Student: A tryptophan, the bulkiest of side chains, lies on a strand in the site this nanobody faces on an (S)-ureidoglycine aminohydrolase cupin domain-containing protein from Alphaproteobacteria.

The target is: MSTPHWPKASAVELEDWGAGSNTLAGSPRASGKVLAQNPDGSSECGLWACTPGTRKVTFGADEFCHFLSGRGSYVHDDGEEIAVEADTLVFFPAGWTGISIITQTLTKAFMCR

The starting nanobody is: QWQLVESGGGLVQAGGSLRLSCTASGFTLSDYSMGWYRQTAGNEREWVAFINTGGSTHYADSVKGRFTISRDNAKNTVYLQMNSLKPEDTAVYYCAATRSVIPIIDEDYYIYWGQGTPVTVSS

Modelled complex:
Amino acid sequence: MSTPHWPKASAVELEDWGAGSNTLAGSPRASGKVLAQNPDGSSECGLWACTPGTRKVTFGADEFCHFLSGRGSYVHDDGEEIAVEADTLVFFPAGWTGISIITQTLTKAFMCR
Amino acid sequence: QWQLVESGGGLVQAGGSLRLSCTASGFTLSDYSMGWYRQTAGNEREWVAFINTGGSTHYADSVKGRFTISRDNAKNTVYLQMNSLKPEDTAVYYCAATRSVIPIIDEDYYIYWGQGTPVTVSS
Repeated sequence: MSTPHWPKASAVELEDWGAGSNTLAGSPRASGKVLAQNPDGSSECGLWACTPGTRKVTFGADEFCHFLSGRGSYVHDDGEEIAVEADTLVFFPAGWTGISIITQTLTKAFMCR
Repeated sequence: QWQLVESGGGLVQAGGSLRLSCTASGFTLSDYSMGWYRQTAGNEREWVAFINTGGSTHYADSVKGRFTISRDNAKNTVYLQMNSLKPEDTAVYYCAATRSVIPIIDEDYYIYWGQGTPVTVSS
């Protein structure tokens, strides 16, 4: 059994995940790649990118994010605002609902369960 | 080339039941987790149910105990059995496919989407 690893996250080819019905402004478009999953399917990790725009977001699982590049913010329904850029870490608990505002293509590594 | 096609929608009285089907062509459905979403006019799609590649199921609170998601990989089809229907269940229902094996609500994680099948629940 070999340990999954990716020496350069930026070299990973992302799949087009498209635009969703959750767009509030602009034309944001997501891409990503699920990199690893535990055998029982209770956790996974991967890469995600999204182009500028504003979207409604709901995190259905706990998600730990390390943002790799870009710029934006996440605004919770209760008004809390989290600015994100390269090297920002955020833990979004399951049920976190709000909007994302992306001003420069945002990329992240994530793990969720 | 690839396609997801929903069927089974229609008009039903409150308290009734419907079974929706979503059949895949051009790809192997057993390689994907599947979700059901619904959308009313002027609103974003609302997540309803999720079934992963291993058969684990998850539901939105609004449908727990009334809706059951299932899959028949031999028929390349996923189902949504909807019981005890209420007028607020009226929507266009969409199925969608993802590589994720955990319950994902964010639409950004879904790769393939069906065209939708309308369901109307009269009071």

How do they meet?

Tutor: Mostly through the nanobody's CDR3 loop, which covers that tryptophan, Trp17, and reaches target Glu44 and Glu63. All structures and binding changes here are computed, with nothing measured experimentally. Numbering runs sequentially along each chain, without an antibody scheme. Swaps are made in the working design, the best nanobody so far, and carry forward only when the result is favored.

Student: Binder Arg99 makes a backbone hydrogen bond to target Gln37. Val101 makes one to target Glu44 and rests against Gln37 and Gly41. What does Arg99Glu/Val101Asn do?

Tutor: The calculation disfavors it and finds no reliable pose. Asparagine may suit valine's packing site poorly, but the charge reversal could also be responsible.

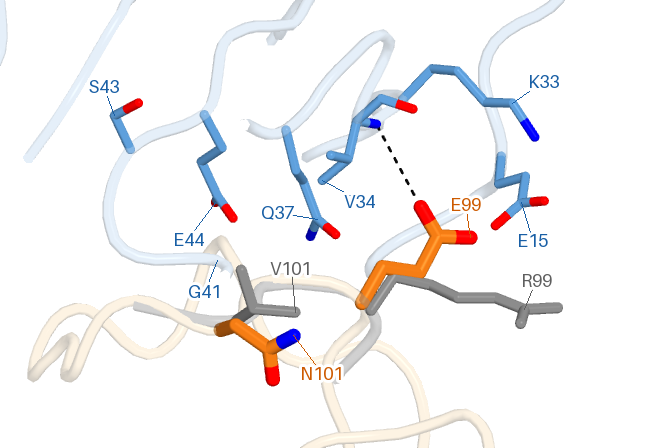
Arg99Glu/Val101Asn, with old side chains gray, new ones orange, and target residues including Gln37, Gly41 and Glu44 blue. Throughout, dashed lines are the polar contacts of just the one model drawn; the text counts only contacts that most of the models share.

Student: And Ser100Arg/Ile105Val? The serine hydrogen-bonds to target Glu44, and the isoleucine touches target Gly60.

Tutor: This design is predicted to bind more weakly, and its placement is uncertain. Arginine may fit badly despite the nearby acid, or the shorter valine may lose contact.

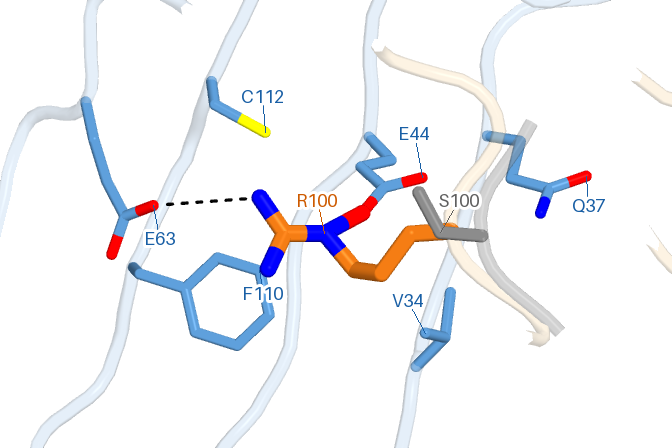
Ser100Arg near target Val34, Glu44 and Phe110.

Student: What about Arg99Phe/Ile105Leu, at the contacts with target Gln37 and Gly60?

Tutor: It is disfavored, with no dependable contacts to explain why.

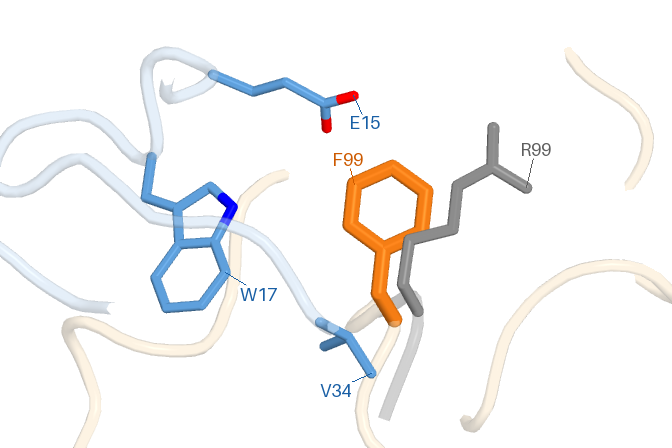
Arg99Phe beside target Glu15, Trp17 and Val34.

Student: Ser100Asp/Ile104Val replaces the serine bonded to target Glu44 and an isoleucine that grazes target Glu44 and Cys112. What happens?

Tutor: Predicted binding is far weaker, and no clear pose emerges. Aspartate plausibly repels Glu44, though the swaps aren't separated.

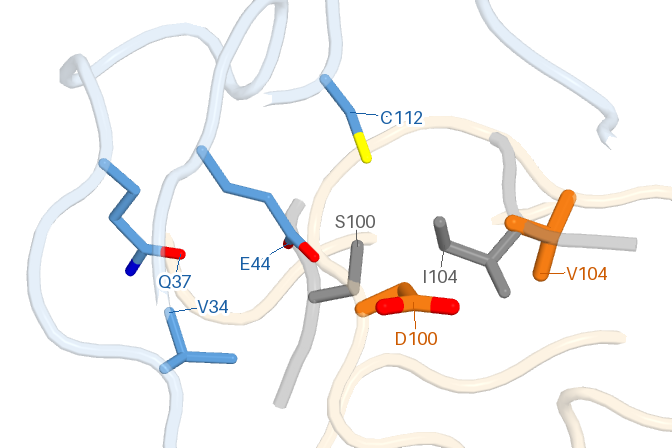
Ser100Asp/Ile104Val with target Gln37, Glu44 and Cys112.

Student: Binder Ile102 nestles among target Ser42, Ser43, Glu44, Cys112 and Arg113. How does Ile102Tyr fare?

Tutor: It is strongly disfavored, leaving no convincing complex. A space that accommodates isoleucine is probably too tight for an aromatic ring.

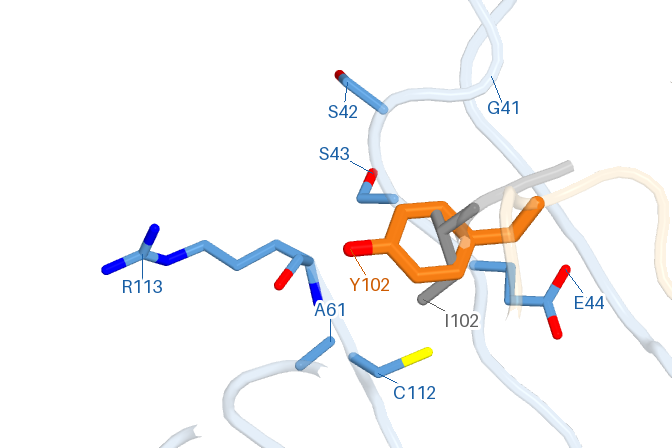
Ile102Tyr amid target Ser42, Glu44, Cys112 and Arg113.

Student: Binder Tyr110 just brushes target Trp17. What of Tyr110Glu?

Tutor: Weaker binding is predicted, without a trustworthy pose. So light a contact hardly explains that; perhaps the new charge is unwelcome near target Glu15 and Asp16.

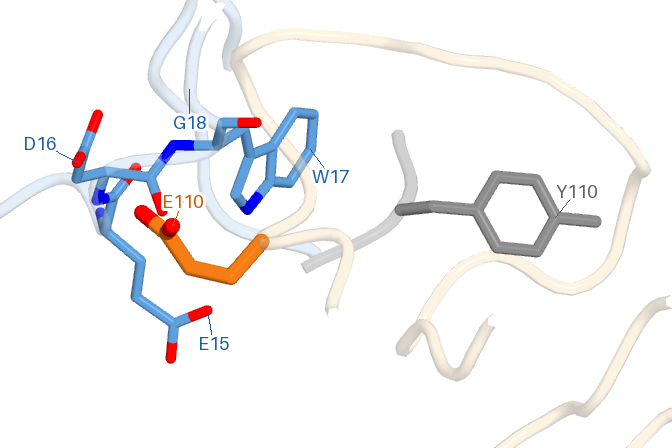
Tyr110Glu laid onto the earlier design's pose, by target Glu15, Asp16 and Trp17.

Student: Consider Ser100Phe/Tyr109Pro. The serine bonds to target Glu44, while the tyrosine lies against target Trp17 and Phe110 and hydrogen-bonds to Glu63.

Tutor: The calculation disfavors the pair and cannot place the nanobody reliably. Proline may bend the loop while giving up aromatic packing, or phenylalanine may be too bulky.

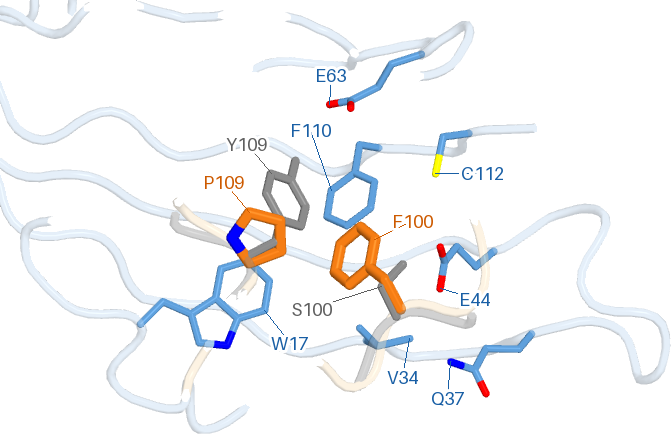
Ser100Phe/Tyr109Pro with target Trp17, Glu44, Glu63 and Phe110.

Student: What if Ser100Lys alone replaces that partner of target Glu44?

Tutor: It is predicted to bind more weakly, with an unsettled pose. Target Val34 and Phe110 lie nearby, so the spot may be too hydrophobic for a charge.

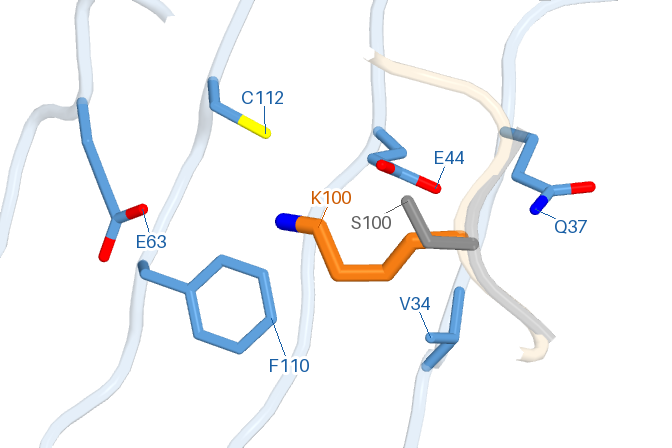
Ser100Lys near target Val34, Glu44 and Phe110.

Student: Binder Ile104 skims target Glu44 and Cys112, and binder Asp108 forms a salt bridge with target Arg55. How about Ile104Arg/Asp108Val?

Tutor: It is favored and becomes the working design. Arg104 forms salt bridges with target Glu44 and Glu63, and Val108 packs against target Ala30 and Arg55. Binder Asp106 gains a hydrogen bond to target Asn22, and binder Glu107 meets target Gly20, though binder Tyr109 lets go of Glu63 and Phe110. Pairing with the two acids probably helps, but the swaps share the credit.

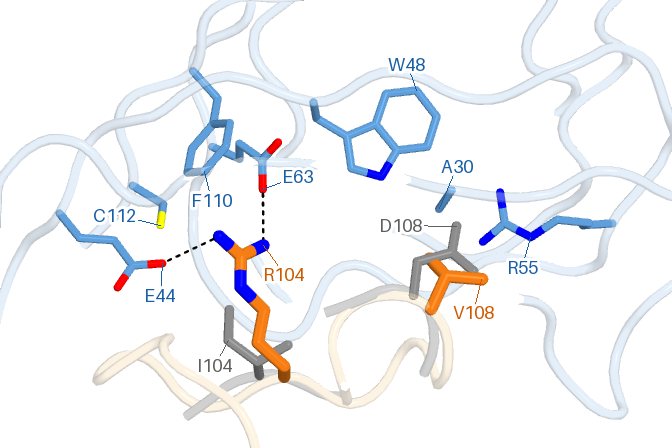
Ile104Arg/Asp108Val with target Ala30, Glu44, Arg55 and Glu63.

Student: Arg104Gln/Asp106Glu changes that bridging arginine and an aspartate paired with target Asn22 and Arg55. What follows?

Tutor: Much weaker predicted binding, and no credible pose. Neutral glutamine cannot form salt bridges, and the longer glutamate may overshoot its partners.

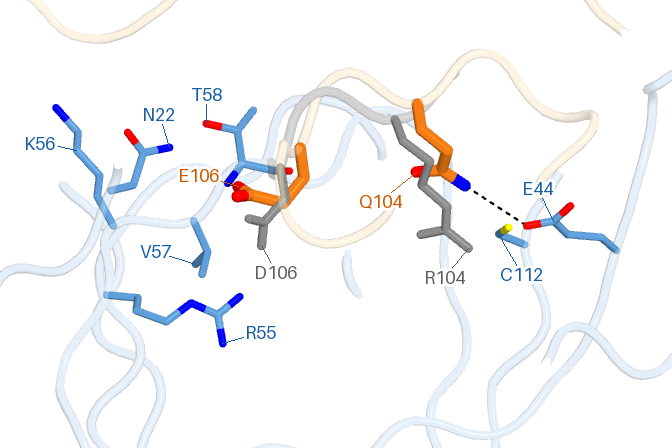
Arg104Gln/Asp106Glu near target Asn22, Glu44 and Arg55.

Student: And Val101Ile/Arg104Tyr, changing the valine on target Gln37 and Gly41 and the arginine between the acids?

Tutor: That design is disfavored. Ile101 keeps valine's contacts, but Tyr104 rests on target Gly60 without the salt bridges. Binder Ile105 loses target Thr58 and Gly60, and binder Arg45 its backbone bond to target Ser21, although binder Tyr109 regains Phe110. The missing charge seems the likelier cause.

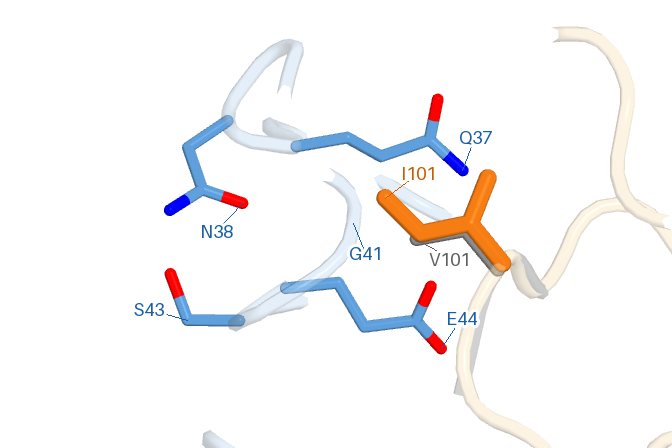
Val101Ile beside target Gln37, Gly41 and Glu44.

Student: Arg104Ile/Ile105Ser replaces the same arginine and the isoleucine lying on target Thr58 and Gly60. How does it compare?

Tutor: The calculation heavily disfavors it, and the binding mode is unclear. Giving up salt bridges and nonpolar packing together probably loosens this stretch of loop.

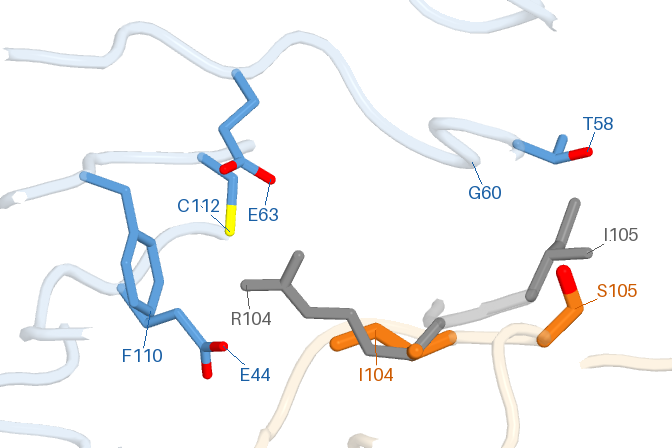
Arg104Ile/Ile105Ser with target Glu44, Thr58, Gly60 and Glu63.

Student: Binder Ile111 leans on target Trp17. What does Ile111Arg give?

Tutor: It is predicted to bind more tightly and joins the working design. Arg111 forms a salt bridge with target Glu15, apparently worth more than the old packing. Meanwhile binder Val108 picks up target Ala19, and binder Ile102 loses target Ser42.

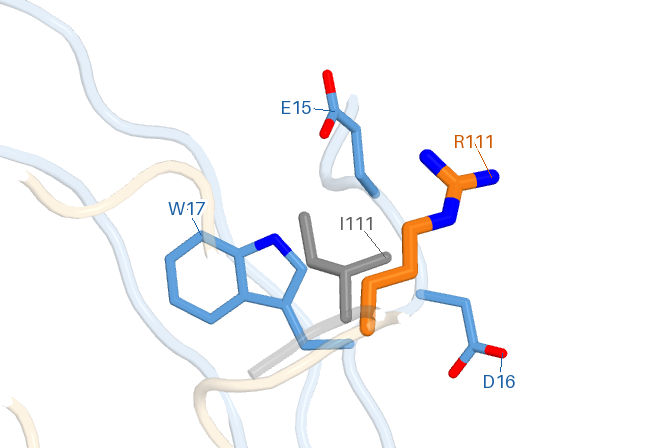
Ile111Arg beside target Glu15, Asp16 and Trp17.

Student: What about Ile102Leu/Asp106Gln? The isoleucine now touches target Ser43, Glu44, Ala61 and Cys112; the aspartate holds target Asn22 and Arg55.

Tutor: It is sharply disfavored, with no well-defined complex. Leucine's different branching may fit poorly, and glutamine lacks the charge to pair with Arg55. Either could dominate.

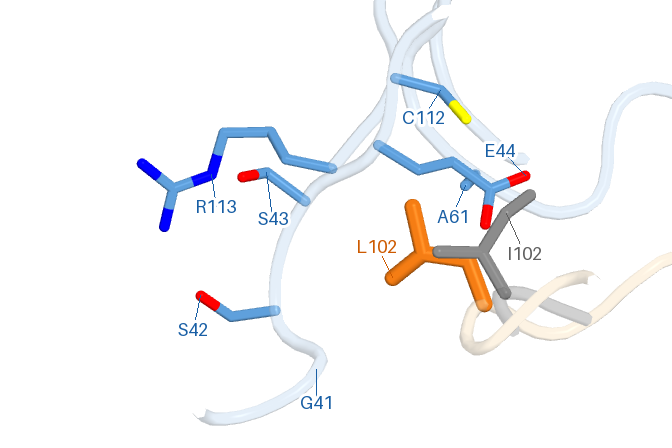
Ile102Leu among target Ser43, Glu44, Ala61 and Cys112.

Student: Ser56, in the binder's CDR2, has no consistent target contact. Does Ser56Asn matter?

Tutor: Predicted binding is essentially unchanged, so serine stays. Asparagine only grazes target Asp40, presumably too lightly to count.

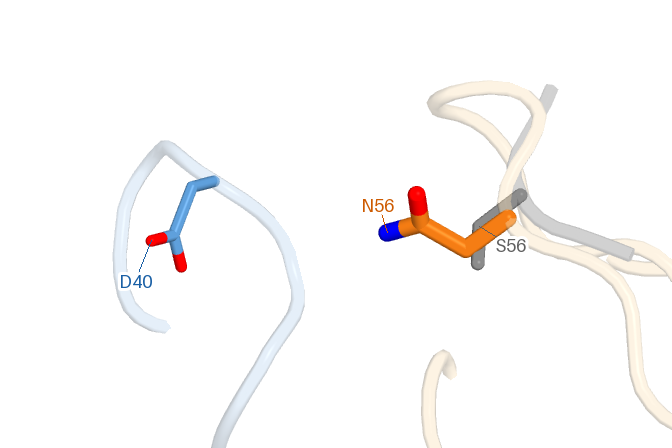
Ser56Asn near target Asp40.

Student: Binder Asn52 brushes target Gly41, while binder Val101 sits against Gly41 and Gln37. And Asn52Thr/Val101Glu?

Tutor: It is predicted to bind far more weakly. Thr52 makes no lasting contact, while Glu101 keeps valine's, including the backbone bond to target Glu44. The binder loses contacts with target Asn22 and Ala19 but regains others with Ser42 and Glu63. That exchange explains little; repulsion between Glu101 and target Glu44 is one possibility.

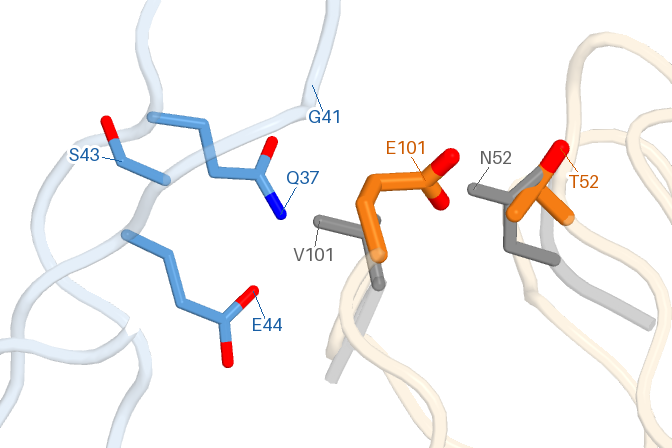
Asn52Thr/Val101Glu with target Gln37, Gly41 and Glu44.

Student: Ser100Leu/Arg104Lys changes the serine bonded to target Glu44 and the arginine bridging Glu44 and Glu63. What is the result?

Tutor: The calculation favors it, and both swaps are kept. Leu100 packs against target Trp17, Val34, Glu44 and Phe110, while Lys104 retains the Glu63 bridge. Binder Val101 adds packing against Glu44, and binder Ile102 gains a backbone bond to it and recovers target Ser42. Leucine likely fills a hydrophobic hollow, though its effect isn't isolated from lysine's.

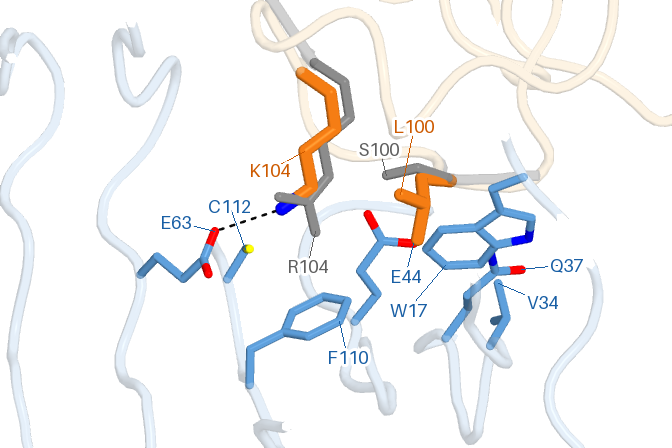
Ser100Leu/Arg104Lys with target Trp17, Val34, Glu44, Glu63 and Phe110.

Student: Which design is best overall?

Tutor: The one carrying Ser100Leu/Ile104Lys/Asp108Val/Ile111Arg. It is predicted to bind far more tightly than the start, with a confidently modelled interface.

Its sequence is: QWQLVESGGGLVQAGGSLRLSCTASGFTLSDYSMGWYRQTAGNEREWVAFINTGGSTHYADSVKGRFTISRDNAKNTVYLQMNSLKPEDTAVYYCAATRLVIPKIDEVYYRYWGQGTPVTVSS

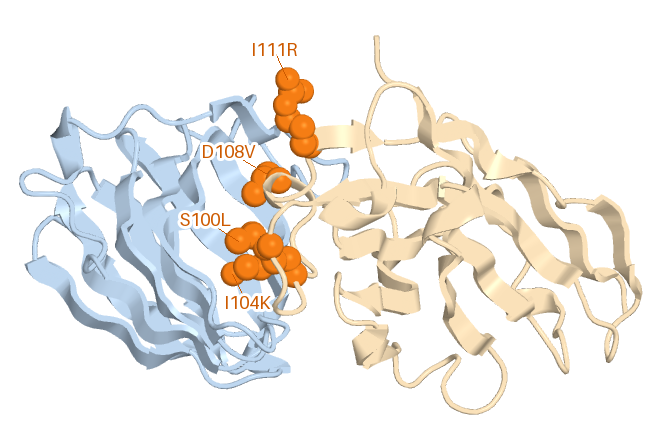
The whole final complex, with the target pale blue, the binder pale orange, and side chains that differ from the start as orange spheres.

Student: So what does this target want from a binder?

Tutor: The predictions favor a CDR3 with aliphatic side chains at 100 to 102: leucine against target Trp17, Val34 and Phe110, then valine and isoleucine making backbone bonds to target Glu44. They favor positive charges at binder 104 and 111, facing target Glu63 and Glu15, and aspartate at 106 for target Asn22 and Arg55. Binder Ile105, Val108 and Tyr109 supply further packing, while binder Arg45 and Glu107 hold target Ser21.

They disfavor designs with a charge or aromatic ring at binder 100, a polar or acidic residue at 101, tyrosine at 102, glutamate at 110, or a neutral residue replacing the charge at 104. Many of those swaps come in pairs, so the clearest warnings are the single ones: Ser100Lys, Tyr110Glu and especially Ile102Tyr.